# Refining a minibinder against a Pseudomonas PDZ domain-containing protein

Target, possibly a single domain of the protein: MKGRFRLGAFVRNLNDLERQLLQINQGVVVRTIVDDSPAHKADVLLGDMLVAIDGEKISNEEGFTKMIAARRGQAVRLALIRNGTPLSKIIQVGK

Starting minibinder, 83 residues: MTRRIRRLILLVLFQIQNLVEQAQLPEEVRENLPEELQERAISFTLRSIPRTIRTLRRFIRRLERAIERGEEGGGEDDDEDED

The binder meets the site with two helices. Helix 1 runs past target Glu18, Leu21 and Asn83 toward target Arg12 and Arg31. Helix 2 lies along target Ile33 to Asp35 and covers target His40, Leu45 and Leu46. All structures and effects on binding are a prediction model's estimates, presumably sensible but not measured.

Each mutant is made from, and compared with, the best design so far, called the current lead. Residues belong to the binder unless marked as the target's.

## Around the target's Arg31 to Leu46 segment

The first mutant has isoleucine in place of Thr45, a helix 2 residue resting against target Leu46. It ranks far lower. The binder can no longer be placed reliably on the target, and the single original contact does not explain why.

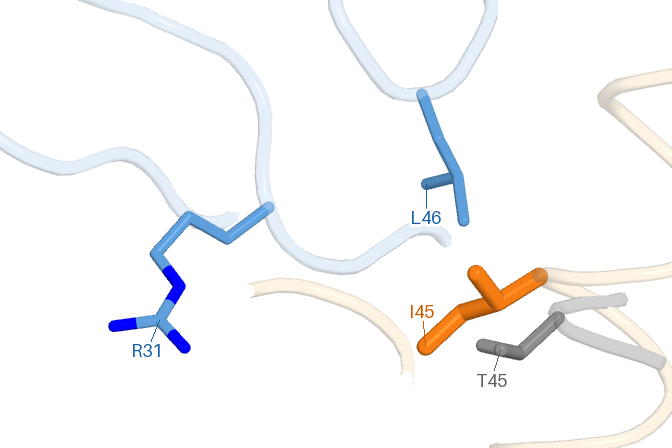
Isoleucine (orange) in place of Thr45 (gray), overlaid on the earlier pose, with target Arg31 and Leu46 (blue). The close-ups each come from a single predicted structure, whose polar contacts are dashed; the description keeps to bonds found in a majority of the models.

The next has tryptophan in place of Glu28, which forms a salt bridge with target Arg31, and glutamate in place of Leu37, which touches target Val34. Predicted affinity increases, and both substitutions enter the current lead. Trp28 lies against target Phe10 and Arg31, Glu37 still meets target Val34, and helix 1 gains contacts with target Gln20 and Leu21. The broad indole ring may repay the lost salt bridge, though neither substitution is tested alone.

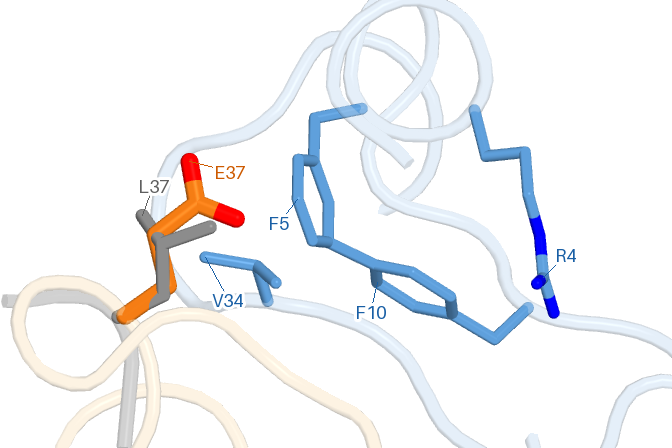
Glutamate in place of Leu37, near target Phe5, Phe10 and Val34.

Histidine in place of Leu25, which touches target Arg31 and Thr32, comes with isoleucine in place of Phe44, which sits among target Ile33, His40 and Leu46. The modelled interface deteriorates sharply. His25 hydrogen-bonds to target Thr32, Ile44 trades target Leu46 for Asp35, and the start of helix 1 loses contacts. Either the added imidazole or the missing phenyl ring could be responsible.

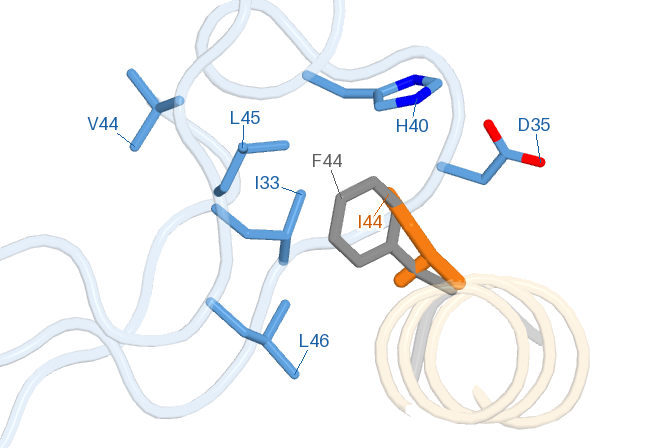
Isoleucine in place of Phe44, with target Ile33, Asp35, His40 and Leu46.

Glu21 forms salt bridges with target Arg12 and Arg31, as Arg47 does with target Asp35. With alanine in place of Glu21 and glutamate in place of Arg47, predicted affinity is much lower. Neither new residue holds a target contact, and helix 1 repacks. Lost charge pairing is the likely cause, although the two effects cannot be separated.

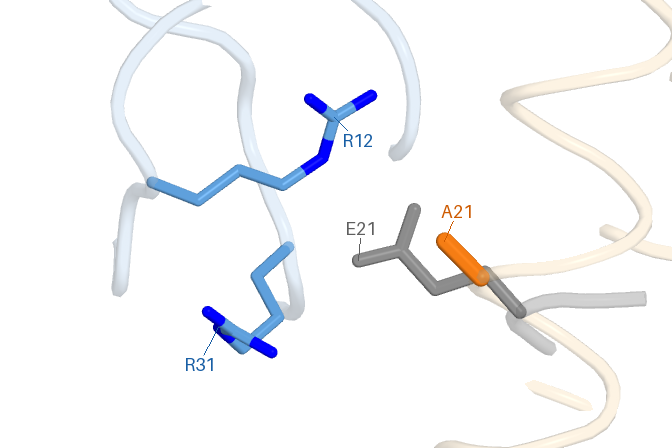
Alanine in place of Glu21, beside target Arg12 and Arg31.

## Near target Leu21 and the Asn83 loop

Leucine goes in place of Arg7, which hydrogen-bonds to the backbone of target Gly84. Predicted affinity decreases steeply. Leucine's side chain cannot make that bond, and helix 1 also loses packing against target Gln20 and Leu21, suggesting that arginine helps seat this end of the helix.

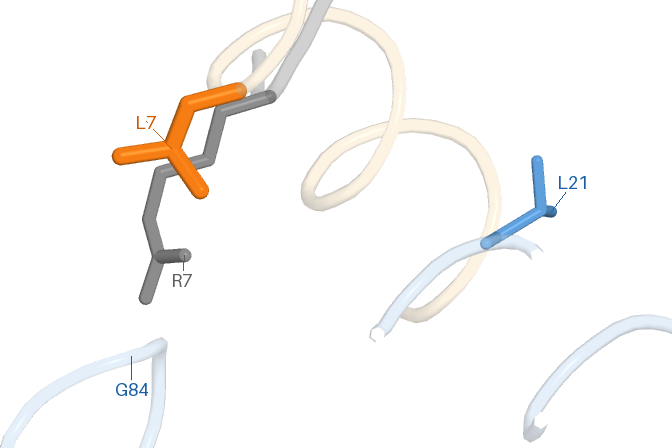
Leucine in place of Arg7, with target Leu21 and Gly84.

Phe14 nestles among target Glu18, Leu21, Gly47 and Met49, while Gln22 touches target Leu46. A mutant with tryptophan in place of Phe14 and phenylalanine in place of Gln22 ranks lower. Trp14 hydrogen-bonds to target Glu18 and reaches target Asn83 but leaves target Gly47, and Leu11 parts from target Asn83. Phe22 keeps the old contact. Either larger side chain may fit less well.

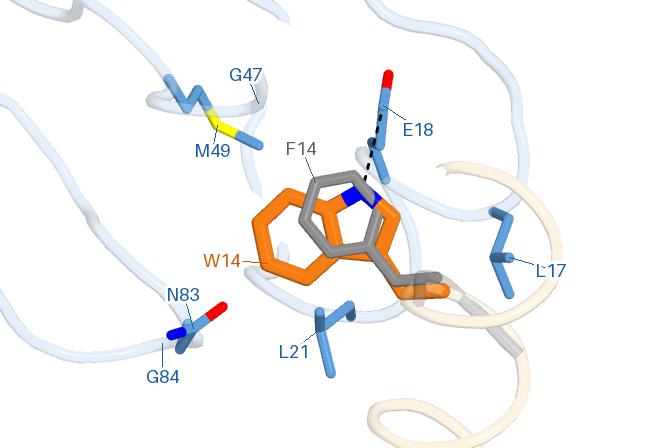
Tryptophan in place of Phe14, among target Glu18, Leu21, Gly47, Met49 and Asn83.

On helix 2, leucine is tried in place of Phe59, which leans on target Asn83. The modelled interface deteriorates. Leu59 makes no lasting target contact, probably because it lacks the ring's reach.

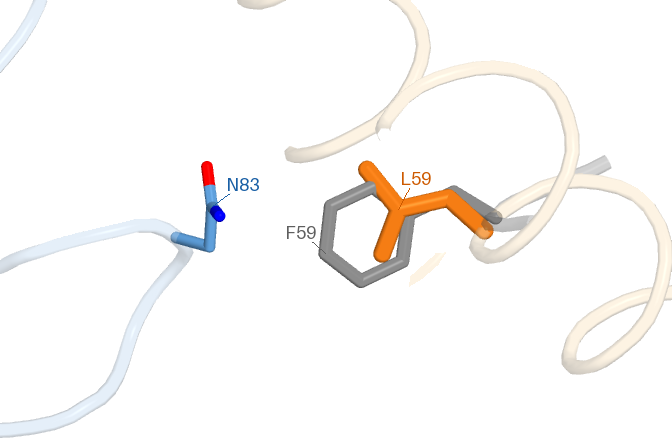
Leucine in place of Phe59, near target Asn83.

Asparagine in place of Gln15 shortens a side chain that hydrogen-bonds to target Asn83. This mutant ranks higher and becomes the current lead. The bond persists, and the shorter amide may form it at a smaller cost in flexibility. Arg7 loses its bond to target Gly84 here, so that bond alone seems not to explain the arginine's value.

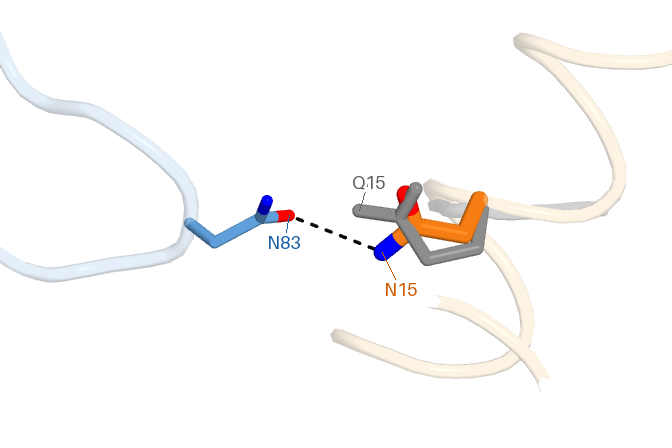
Asparagine in place of Gln15, beside target Asn83.

## The middle of helix 2 and positions off the interface

Valine goes in place of Thr45, which in the current lead touches target Leu46 and hydrogen-bonds to target Thr32. The mutant ranks far lower, with no dependable bound arrangement. Valine has nearly threonine's shape, so the hydroxyl may matter in this particular background.

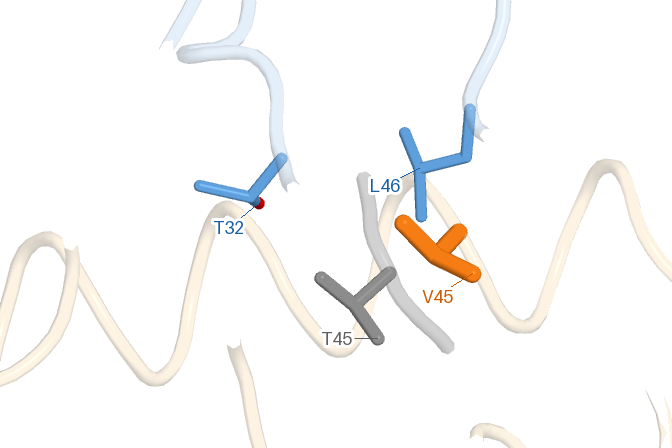
Valine in place of Thr45, overlaid on the earlier pose, with target Thr32 and Leu46.

Isoleucine in place of Val12 and glutamine in place of Glu31 alter helix 1 positions without consistent target contacts. Predicted affinity is essentially unchanged, and neither is kept. The new residues also stay off the target.

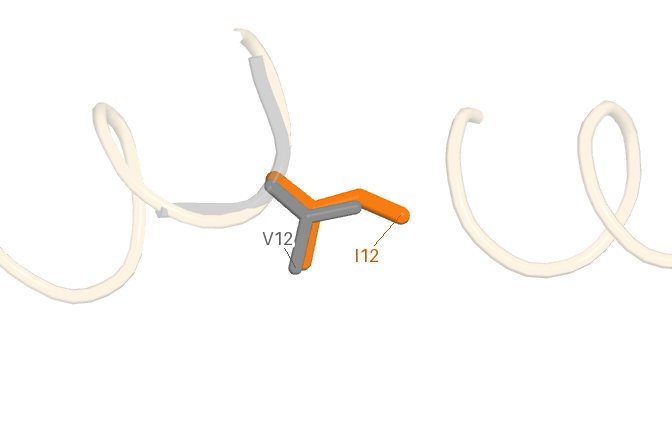
Isoleucine in place of Val12, with no target residue nearby.

Glutamate in place of Asp78 changes the acidic tail at a position that does not engage the target. The mutant ranks about the same and is set aside. Glu78 preserves the charge and likewise finds no partner.

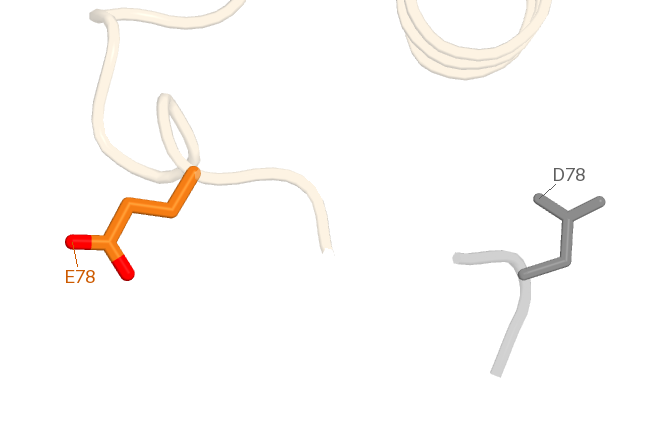
Glutamate in place of Asp78, with the earlier binder overlaid on the new pose and no target residue nearby.

The binder's own Leu46 also lacks a stable target contact. With glutamate in place of Leu46, predicted affinity decreases greatly. Glu46 stays off the target, yet helix 1 loses contacts with target Glu18, Gln20 and Gly47. The leucine plausibly supports packing between the binder's helices, which a charge would disturb.

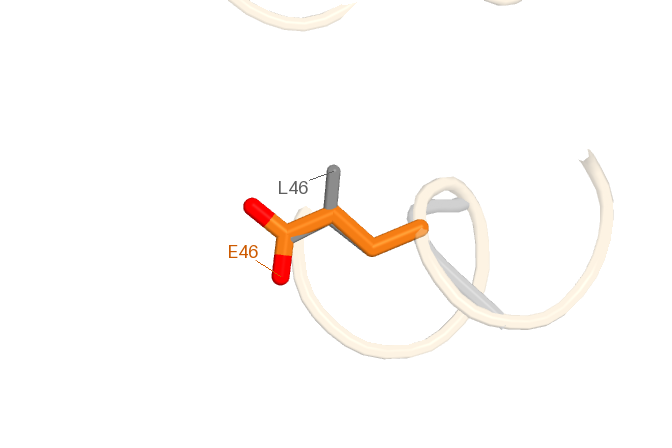
Glutamate in place of binder Leu46, with no target residue nearby.

## Target Thr32 and the pocket at target Gly47

Alanine in place of Leu25 trims a side chain lying against target Arg31 and Thr32. The modelled interface improves, and Ala25 joins the current lead. Alanine itself makes no persistent contact, but Trp28 now reaches target Thr32. Removing bulk probably lets the indole settle against the strand.

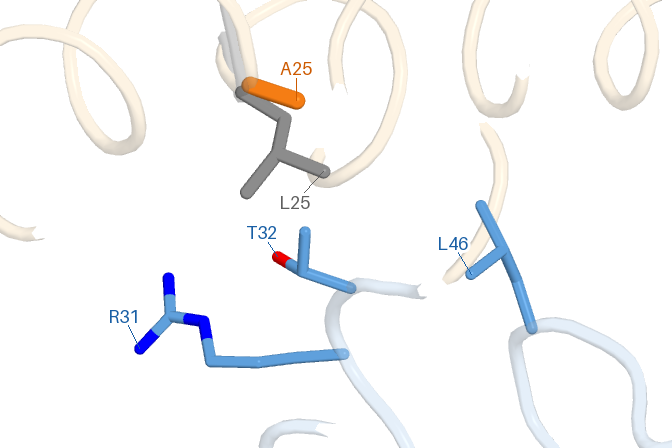
Alanine in place of Leu25, with target Arg31, Thr32 and Leu46.

Tyrosine in place of Phe14 adds a hydroxyl to the ring held by target Glu18, Leu21, Gly47 and Met49. Predicted affinity is lower. Tyr14 keeps those neighbours and hydrogen-bonds to the backbone of target Gly47, while Arg6 loses its bond to target Gln20. The new bond may not repay the cost of stripping water from the hydroxyl.

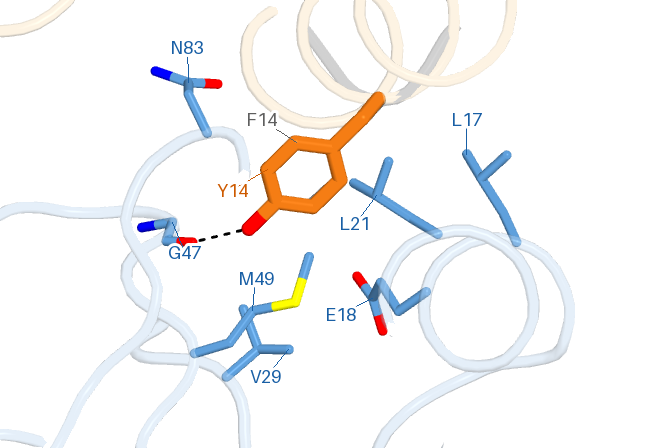
Tyrosine in place of Phe14, among target Glu18, Leu21, Gly47 and Met49.

Tyrosine in place of Phe14 is then paired with isoleucine in place of Leu13, which touches target Leu17. The pair ranks lower than the current lead. Both new residues contact target Leu17, and Tyr14 again bonds to target Gly47. Given the preceding mutant, tyrosine is the likelier cause.

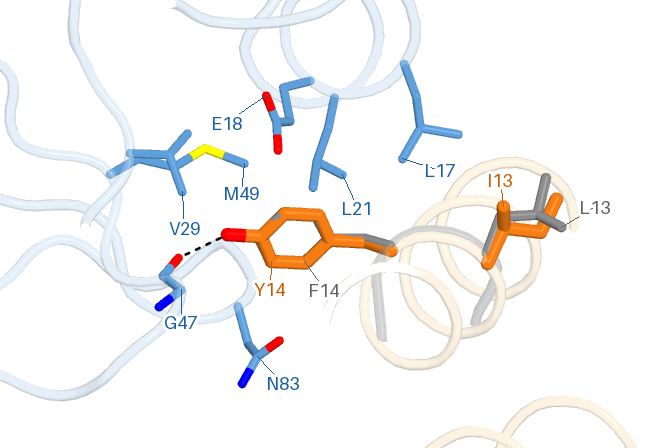
Tyrosine in place of Phe14 and isoleucine in place of Leu13, near target Leu17, Glu18, Leu21 and Gly47.

## Target Leu46 and the rim of the site

Isoleucine in place of Thr45 returns, now in a lead where threonine touches target Leu46 without bonding to target Thr32. Predicted affinity hardly changes, and threonine stays. Ile45 only grazes target Leu46, Ser43 gains a hydrogen bond to target Asp35, and Arg6 loses its bond to target Gln20. The contrast with the first mutant suggests that tolerance here depends on the surrounding sequence.

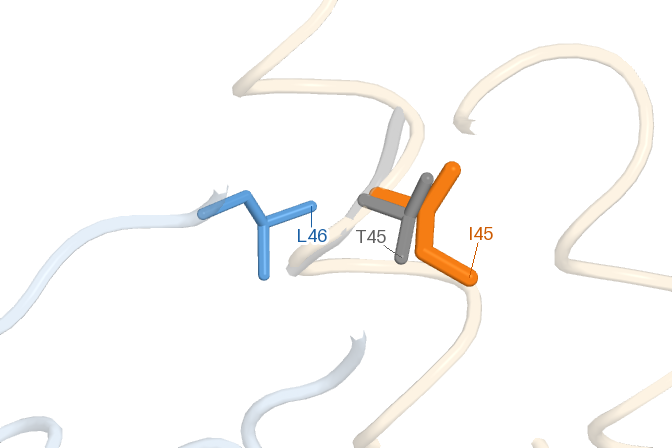
Isoleucine in place of Thr45, beside target Leu46.

Aspartate in place of Gln17, which hydrogen-bonds to target Asn15 and Glu18, accompanies leucine in place of Glu37, which touches target Val34. The mutant ranks about level and is not kept. Asp17 merely brushes target Asn15 and Leu17, while Leu37 meets target Phe5 and Val34. Added packing may offset the lost bonds.

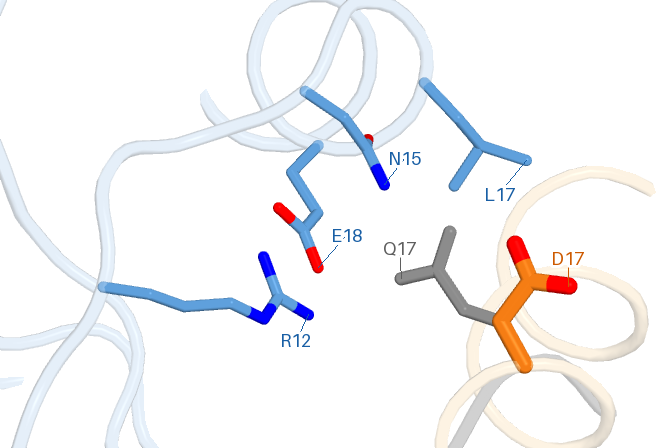
Aspartate in place of Gln17, with target Arg12, Asn15, Leu17 and Glu18.

Glutamine in place of binder Asn15 restores the original hydrogen-bond partner of target Asn83. Predicted affinity decreases. That bond survives, though Arg6 loses its bond to target Gln20. Again, the shorter amide appears to suit the spacing better.

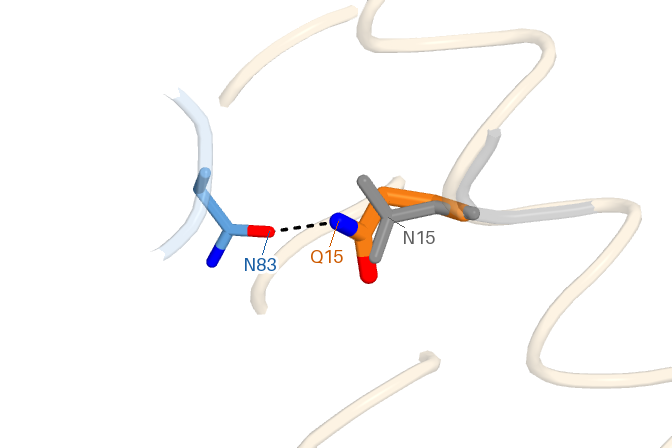
Glutamine in place of binder Asn15, beside target Asn83.

Arginine in place of Leu33, a loop residue against target Phe10, is combined with threonine in place of Ser43, which just reaches target Asp35. The modelled interface deteriorates severely. Arg33 still meets target Phe10, and Thr43 has no regular partner. A charge may suit this nonpolar spot poorly, or branched threonine may strain helix 2, but the contacts do not settle it.

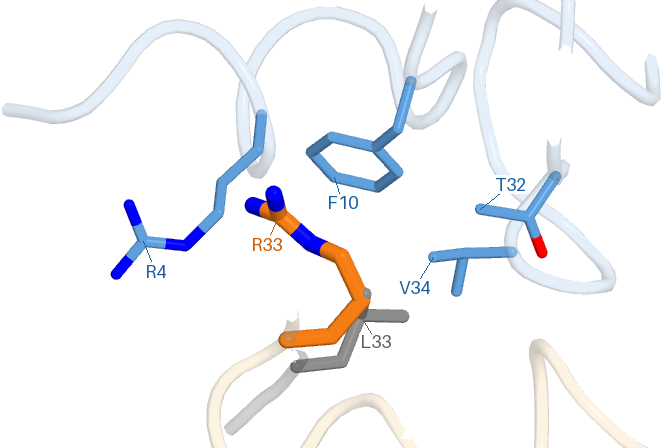
Arginine in place of Leu33, with target Arg4, Phe10, Thr32 and Val34.

## The whole interface

The best design carries Asn15, Ala25, Trp28 and Glu37. It ranks far higher than the starting binder, and its interface is predicted with confidence.

Final sequence: MTRRIRRLILLVLFNIQNLVEQAQAPEWVRENLPEEEQERAISFTLRSIPRTIRTLRRFIRRLERAIERGEEGGGEDDDEDED

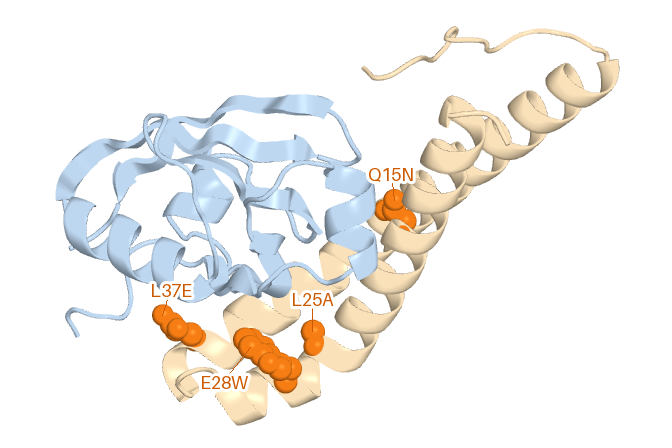
The final complex, with the target pale blue, the binder pale orange and the substituted side chains as orange spheres.

On helix 1, the predictions favor phenylalanine at position 14, in the pocket by target Leu21 and Met49, and a short amide at 15 facing target Asn83. They also favor arginine at 7 and a small residue at 25, alongside a tryptophan at 28 that covers target Arg31 and Thr32.

On helix 2, they favor an aromatic ring at 59 that reaches target Asn83, threonine as the safest choice at 45, and a nonpolar residue at 46. Paired substitutions give less direct support for keeping Leu33 on target Phe10, Phe44 by target His40 and Leu46, acidic Glu21 opposite target Arg12 and Arg31, and basic Arg47 opposite target Asp35.

The predictions argue against enlarging or hydroxylating the ring at 14, removing those salt bridges together, or placing a charge at binder position 46. An added hydrogen bond does not by itself raise predicted affinity, and a residue that never touches the target can still shape the fit.